Target, a CENP-V/GFA domain-containing protein from Penicillium (possibly one domain of it): MTSGSCACRYITYTTSKPPTYLVNCHCTTCRKQAGAPYQTWASFSADDIRWTTKPTEWRATDTATRSFCPRCGSIITMVLDRDPMSIDVAAGTLAEGETQIPPPSRHIFLQEKASWYHLPEDGAKRWDEWAPGLS

Starting binder, an 89-residue minibinder: GKKKHVLTKIIRKALDLLLKIAQKGVDAEEKGDEETIAIYEDPDIRLVLKARAKHARDYLKKSIAQGNNVKEAKKYLSELQKLMKKLGL

The site on the target takes in strand residues T20, Y21, S43 to S45, S86 and R106, a short helix bearing D47, the loop from D81 to M85, and a C-terminal stretch from K125 to L134. The binder's helix 3 lies across it, while helix 1 rests against the D81 to M85 loop and helix 2 meets the C-terminal stretch.

The structures and binding effects here all come from a prediction model, so they are plausible estimates and not measurements. Each variant is built on the best design so far, the incumbent, and compared with it.

## Variant 1: Y40->W

Swapping Y40->W in helix 2 leaves predicted binding about the same. The tyrosine packs against target L134, whereas the tryptophan lies against neighbouring G133, and binder V48 picks up L134. The larger ring seems only to redistribute contacts, and the starting design remains the incumbent.

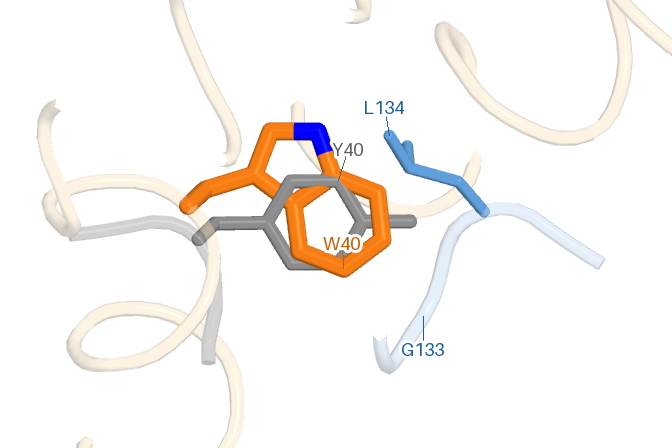
Y40->W beside target G133 and L134, with the old side chain gray, the new one orange and target residues blue. Dashes in these pictures mark polar contacts in a single prediction; the discussion ignores those that don't recur across predictions.

## Variant 2: L47->T and A51->V

Together, L47->T and A51->V in helix 3 are predicted to be harmless. The shorter threonine nearly loses the leucine's contact with target Y21, while valine covers target T20 and Y21 as alanine does. Their separate effects are unknown, and neither is kept.

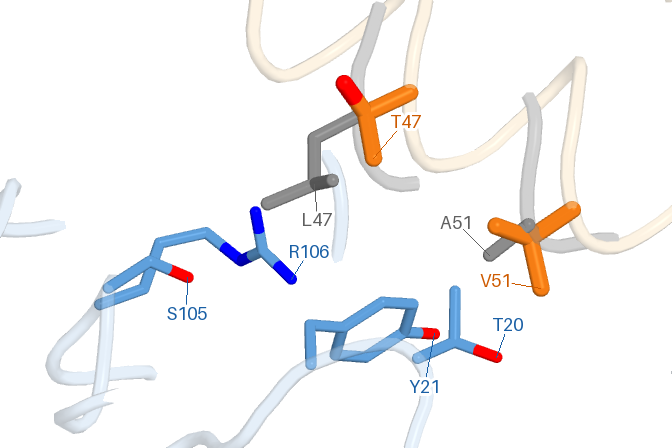
L47->T and A51->V with target T20, Y21, S105 and R106.

## Variant 3: K3->Q

With K3->Q in the N-terminal loop, predicted binding is essentially unchanged. The lysine only grazes target D47, and the glutamine finds no lasting partner. The positive charge here appears dispensable, and the incumbent stands.

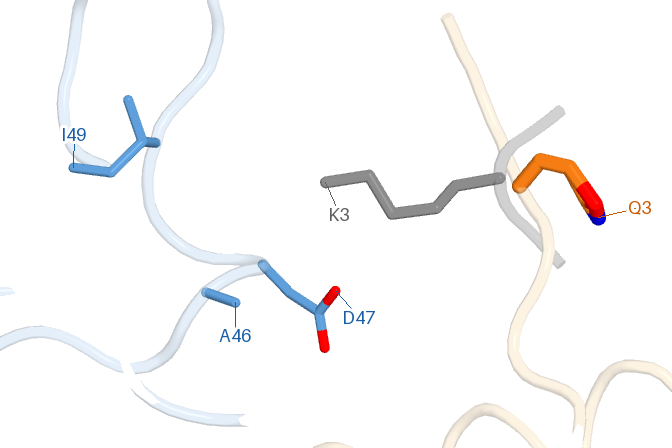
K3->Q near target A46, D47 and I49.

## Variant 4: V48->R and H55->R

The helix 3 swaps V48->R and H55->R are expected to enhance affinity. V48 packs on target W130. R48 instead hydrogen bonds to that residue's backbone as well as packing on it, and reaches target Y21, though it sits near the like charge of target R106.

H55 hydrogen bonds to target T20, S86 and the S45 backbone. R55 keeps the T20 and S86 bonds and trades the S45 backbone for both the side chain and backbone of target S43, still packing on F44, S45 and S86. Arginine's length and multiple donors plausibly suit this hydroxyl-rich patch, although the pair cannot be separated here. Both swaps enter the incumbent.

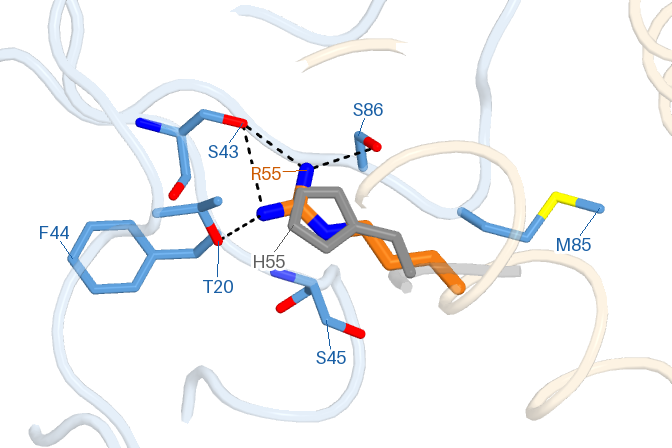
H55->R among target T20, S43, F44, S45, M85 and S86.

## Variant 5: L15->F and R55->W

Computed binding goes down sharply with L15->F in helix 1 and R55->W in helix 3. In the incumbent, L15 packs on target M85 and R55 bonds to target T20, S43 and S86. The variant has no reliable modelled pose, so its contacts are unknown. Tryptophan could hardly reproduce arginine's bonds, but either bulky ring may be responsible. Both are dropped.

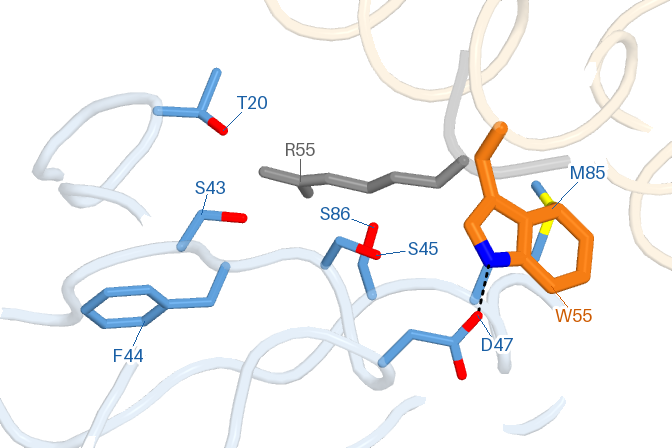
R55->W with target T20, S43, F44, S45, M85 and S86.

## Variant 6: K62->D

The charge reversal K62->D in helix 3 makes little difference to predicted binding. A salt bridge with target D47 gives way to two negative charges close together. That would normally cost something, so this pairing probably contributes little. The incumbent retains K62.

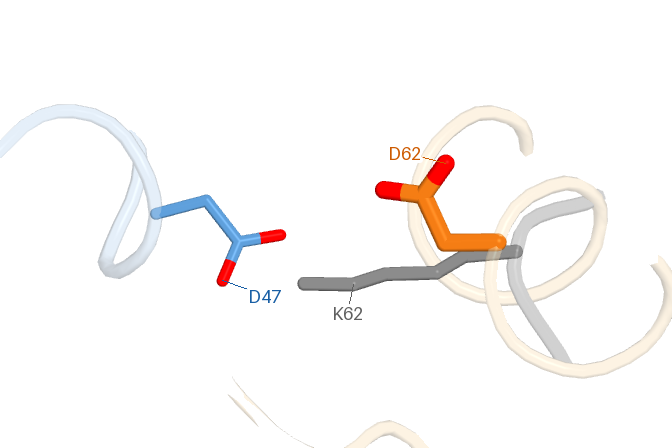
K62->D next to target D47.

## Variant 7: A56->I

A56->I in helix 3 is expected to reduce affinity. Alanine just brushes target M85 and isoleucine packs against it, but binder L15 loses M85 and binder A51 loses target T20. The branched side chain may displace its neighbours from a space that is already well filled. Alanine stays.

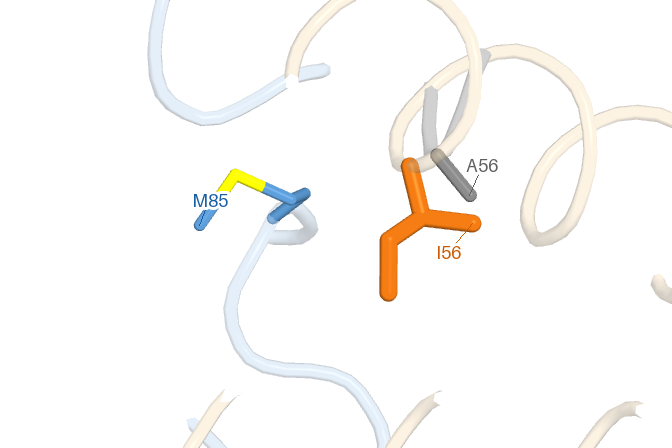
A56->I beside target M85.

## Variant 8: I21->M and R52->F

Combining I21->M in helix 1 with R52->F in helix 3 is predicted to be very harmful. I21 has only a glancing contact with target L134 and S135, while R52 bonds to the backbone of target R82 and packs on target D83. The model cannot place the variant with confidence. Losing arginine's polar contacts is a plausible cause, but it is not isolated, and neither swap is adopted.

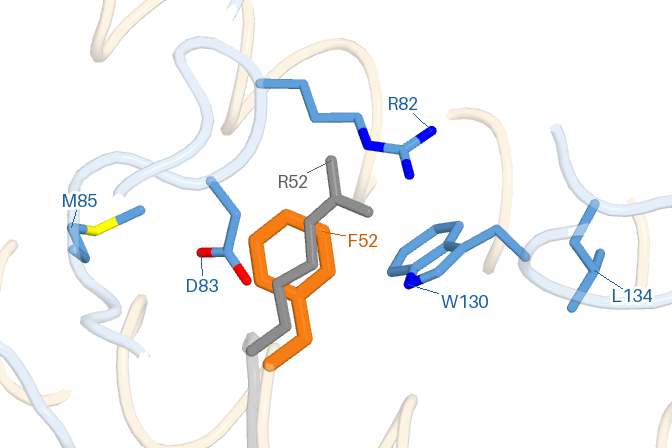
R52->F with target R82, D83, M85, W130 and L134.

## Variant 9: I10->R

Predicted binding is improved by I10->R in helix 1. Isoleucine scarcely reaches target D81 and P84, whereas arginine packs on P84. Binder R52 also regains a salt bridge with target D83 that was lost in variant 4, while binder A14 loses target R82. A long, positive side chain may suit this aspartate-bearing loop, although R10 forms no salt bridge itself. This becomes the incumbent.

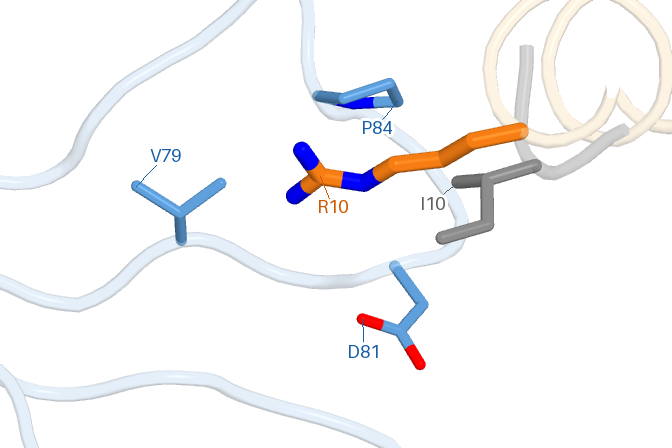
I10->R near target V79, D81 and P84.

## Variant 10: K3->R

After K3->R, computed binding stays roughly level. Both side chains hydrogen bond to the backbone of target A46, and arginine adds packing and a salt bridge with target D47. As with binder position 62, charge pairing to D47 seems to count for little. The swap is not retained.

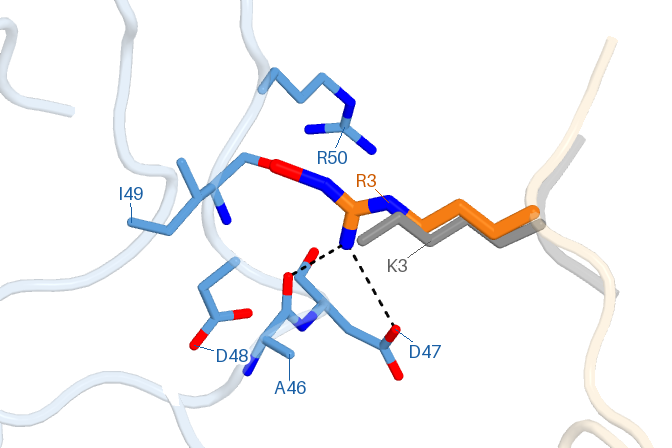
K3->R alongside target A46, D47, D48, I49 and R50.

## Variant 11: R55->H

Restoring the original residue with R55->H greatly reduces predicted binding. Histidine packs on target T20, F44, S45 and M85 and bonds to S86 and the S45 backbone. It loses arginine's hydrogen bonds to target T20, S43 and the F44 backbone.

This single swap shows that R55 matters in the incumbent, probably through those bonds, and suggests that it contributed to variant 4. It does not reveal what R48 is worth. R55 stays.

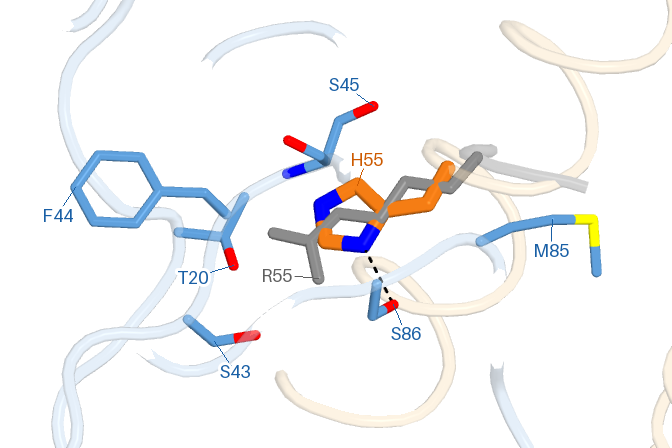
R55->H among target T20, S43, F44, S45, M85 and S86.

## Variant 12: I11->V

Trimming helix 1 with I11->V is predicted to be harmless. Valine keeps only a trace of isoleucine's packing on target P84, while binder R10 gains contact with target D81, perhaps compensating. The incumbent is unchanged.

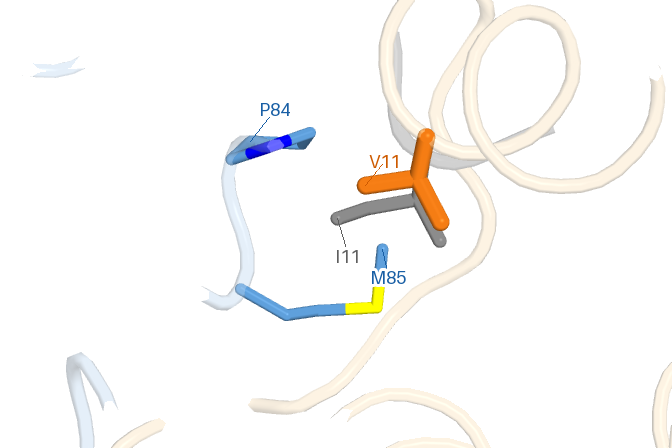
I11->V beside target P84 and M85.

## Variant 13: K54->L and R55->M

K54->L and R55->M, adjacent in helix 3, are expected to reduce affinity substantially. Leucine removes a positive charge from beside target K17 but makes no stable contact. Methionine packs on target F44, S45, M85 and S86 with none of arginine's hydrogen bonds. Given variant 11, position 55 is the likelier cause. Neither swap is kept.

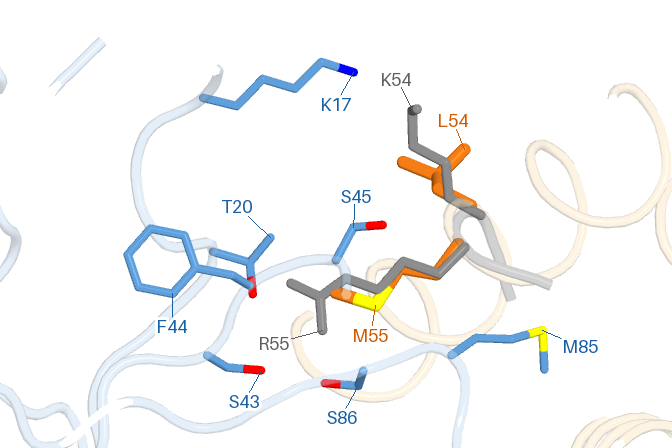
K54->L and R55->M with target K17, T20, S43, F44, S45 and S86.

## Variant 14: L17->Y and D42->Q

Predicted binding hardly moves with L17->Y in helix 1 and D42->Q in the loop before helix 3. Tyrosine adds a hydrogen bond to leucine's packing on target R82. Glutamine replaces aspartate's salt bridges to target R106 and K125 with a hydrogen bond to K125. A gain and a loss may cancel, or both may be small. The incumbent stands.

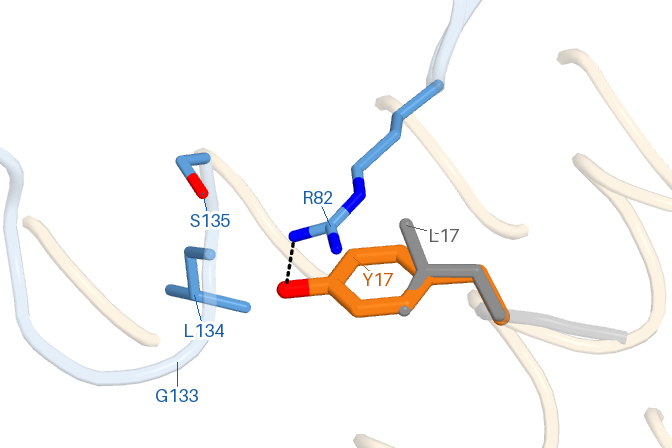
L17->Y near target R82, G133, L134 and S135.

## Variant 15: I39->A and R55->M

With I39->A in helix 2 and R55->M in helix 3, computed binding goes down steeply. Alanine gives up isoleucine's packing on target P132 and L134, and methionine again packs on the target's F44 and S45 strand without hydrogen bonding. The resemblance to variant 13 points to R55->M, though I39->A may add to the loss. Both are discarded.

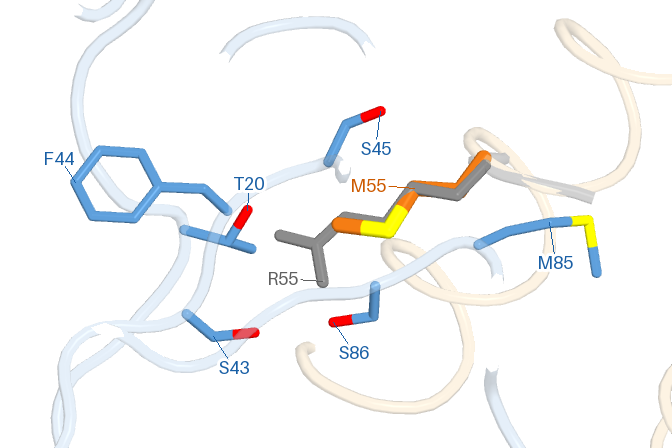
R55->M among target T20, S43, F44, S45, M85 and S86.

## Variant 16: L47->Y

L47->Y in helix 3 is predicted to be harmful. Tyrosine packs on target T20 and Y21 as leucine does, and adds a hydrogen bond to the T20 backbone, but binder A51 loses T20. Since the smaller threonine was tolerated in variant 2, crowding is possible, though the contacts do not settle it. Leucine remains.

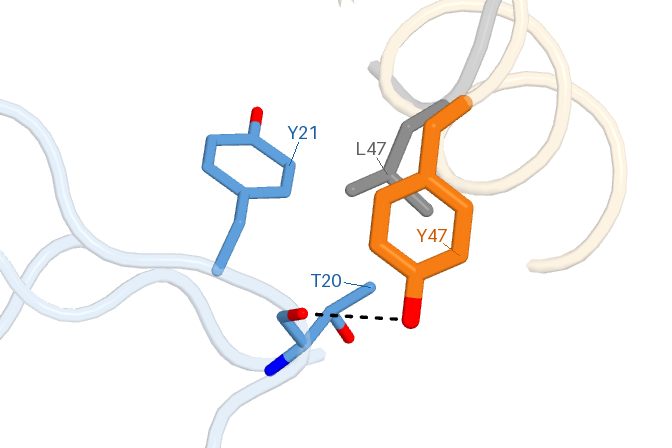
L47->Y against target T20 and Y21.

## Variant 17: D42->W

Predicted binding is reduced by the loop swap D42->W. The salt bridges to target R106 and K125 disappear, and tryptophan makes no steady contact in their place. Binder I45 and A51 also lose target W127 and T20, respectively. Glutamine was tolerated in variant 14, so a polar partner for K125 may matter more than the charge itself. D42 stays.

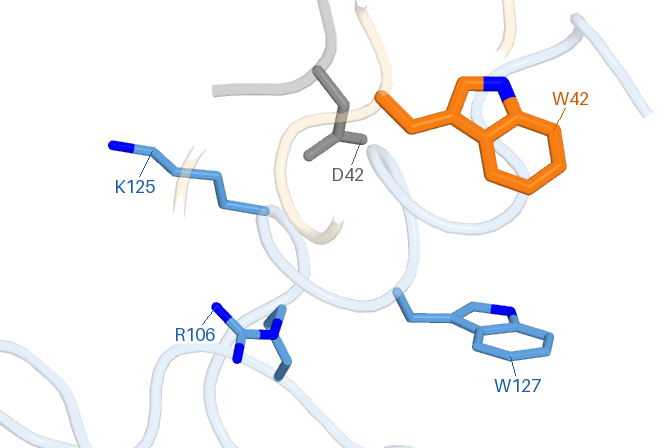
D42->W near target R106, K125 and W127.

## Variant 18: I45->T

I45->T in helix 3 is predicted to be helpful. Isoleucine packs on target W127 and L134, while threonine makes only faint contact with target P132 and L134. However, binder R48 now packs on target R106 and L134, and binder L49 also reaches L134. The smaller residue may let its neighbours settle closer, offsetting the loss of binder D42's salt bridge to target R106. T45 joins the incumbent.

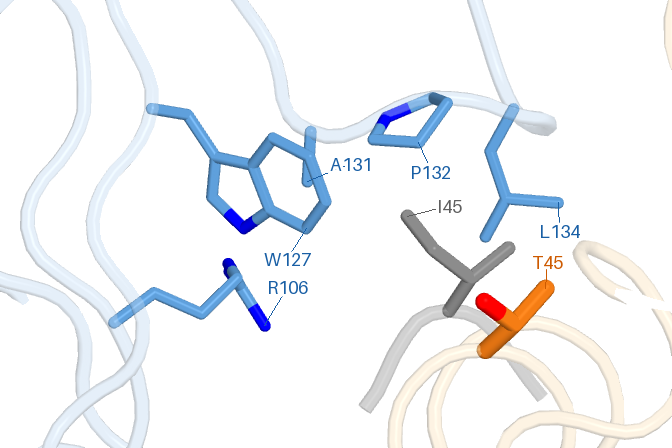
I45->T with target R106, W127, A131, P132 and L134.

## Variant 19: D42->E

Lengthening the acid with D42->E leaves predicted binding much as it is. Glutamate preserves the salt bridge to target K125 and adds some packing against it. Either acid appears to serve, and the incumbent keeps D42.

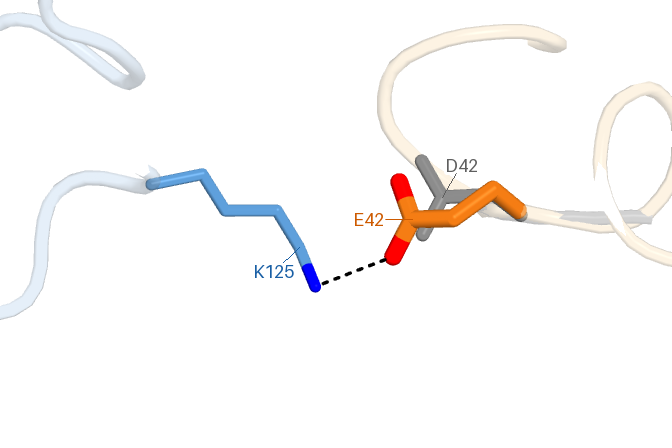
D42->E beside target K125.

## The resulting design

The best design is variant 18, carrying I10->R, I45->T, V48->R and H55->R. Its predicted binding is far better than that of the starting design, and its interface is modelled with confidence.

Final sequence: GKKKHVLTKRIRKALDLLLKIAQKGVDAEEKGDEETIAIYEDPDTRLRLKARAKRARDYLKKSIAQGNNVKEAKKYLSELQKLMKKLGL

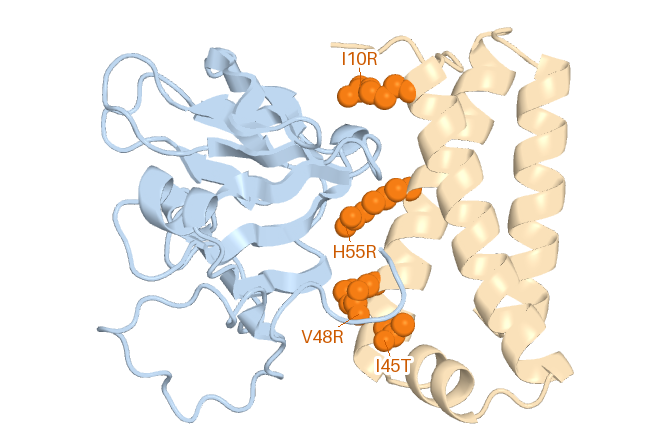
The final complex, with the target pale blue, the binder pale orange and side chains that differ from the start as orange spheres.

## What this target wants

The predictions most clearly favor arginine at binder position 55, hydrogen bonding to target T20, S43 and S86 while packing on F44 and S45. Every variant that replaces it has much weaker computed binding, even when packing survives. Binder R52, against target R82 and D83, and R48, against target Y21, R106 and L134, also look worth keeping, although neither was changed alone.

Around this core, the model prefers arginine over isoleucine at binder position 10 beside target P84, and threonine over isoleucine at 45, where neighbours take up the packing on target L134. Binder position 42 appears to need a polar partner for target K125, such as aspartate, glutamate or glutamine. Binder L15, A56 and Y59 provide a hydrophobic surface for target M85.

The predictions argue against extra bulk in the form of isoleucine at binder position 56, tyrosine at 47 or tryptophan at 42. Adjusting charges opposite target D47, from binder positions 3 and 62, has little computed effect.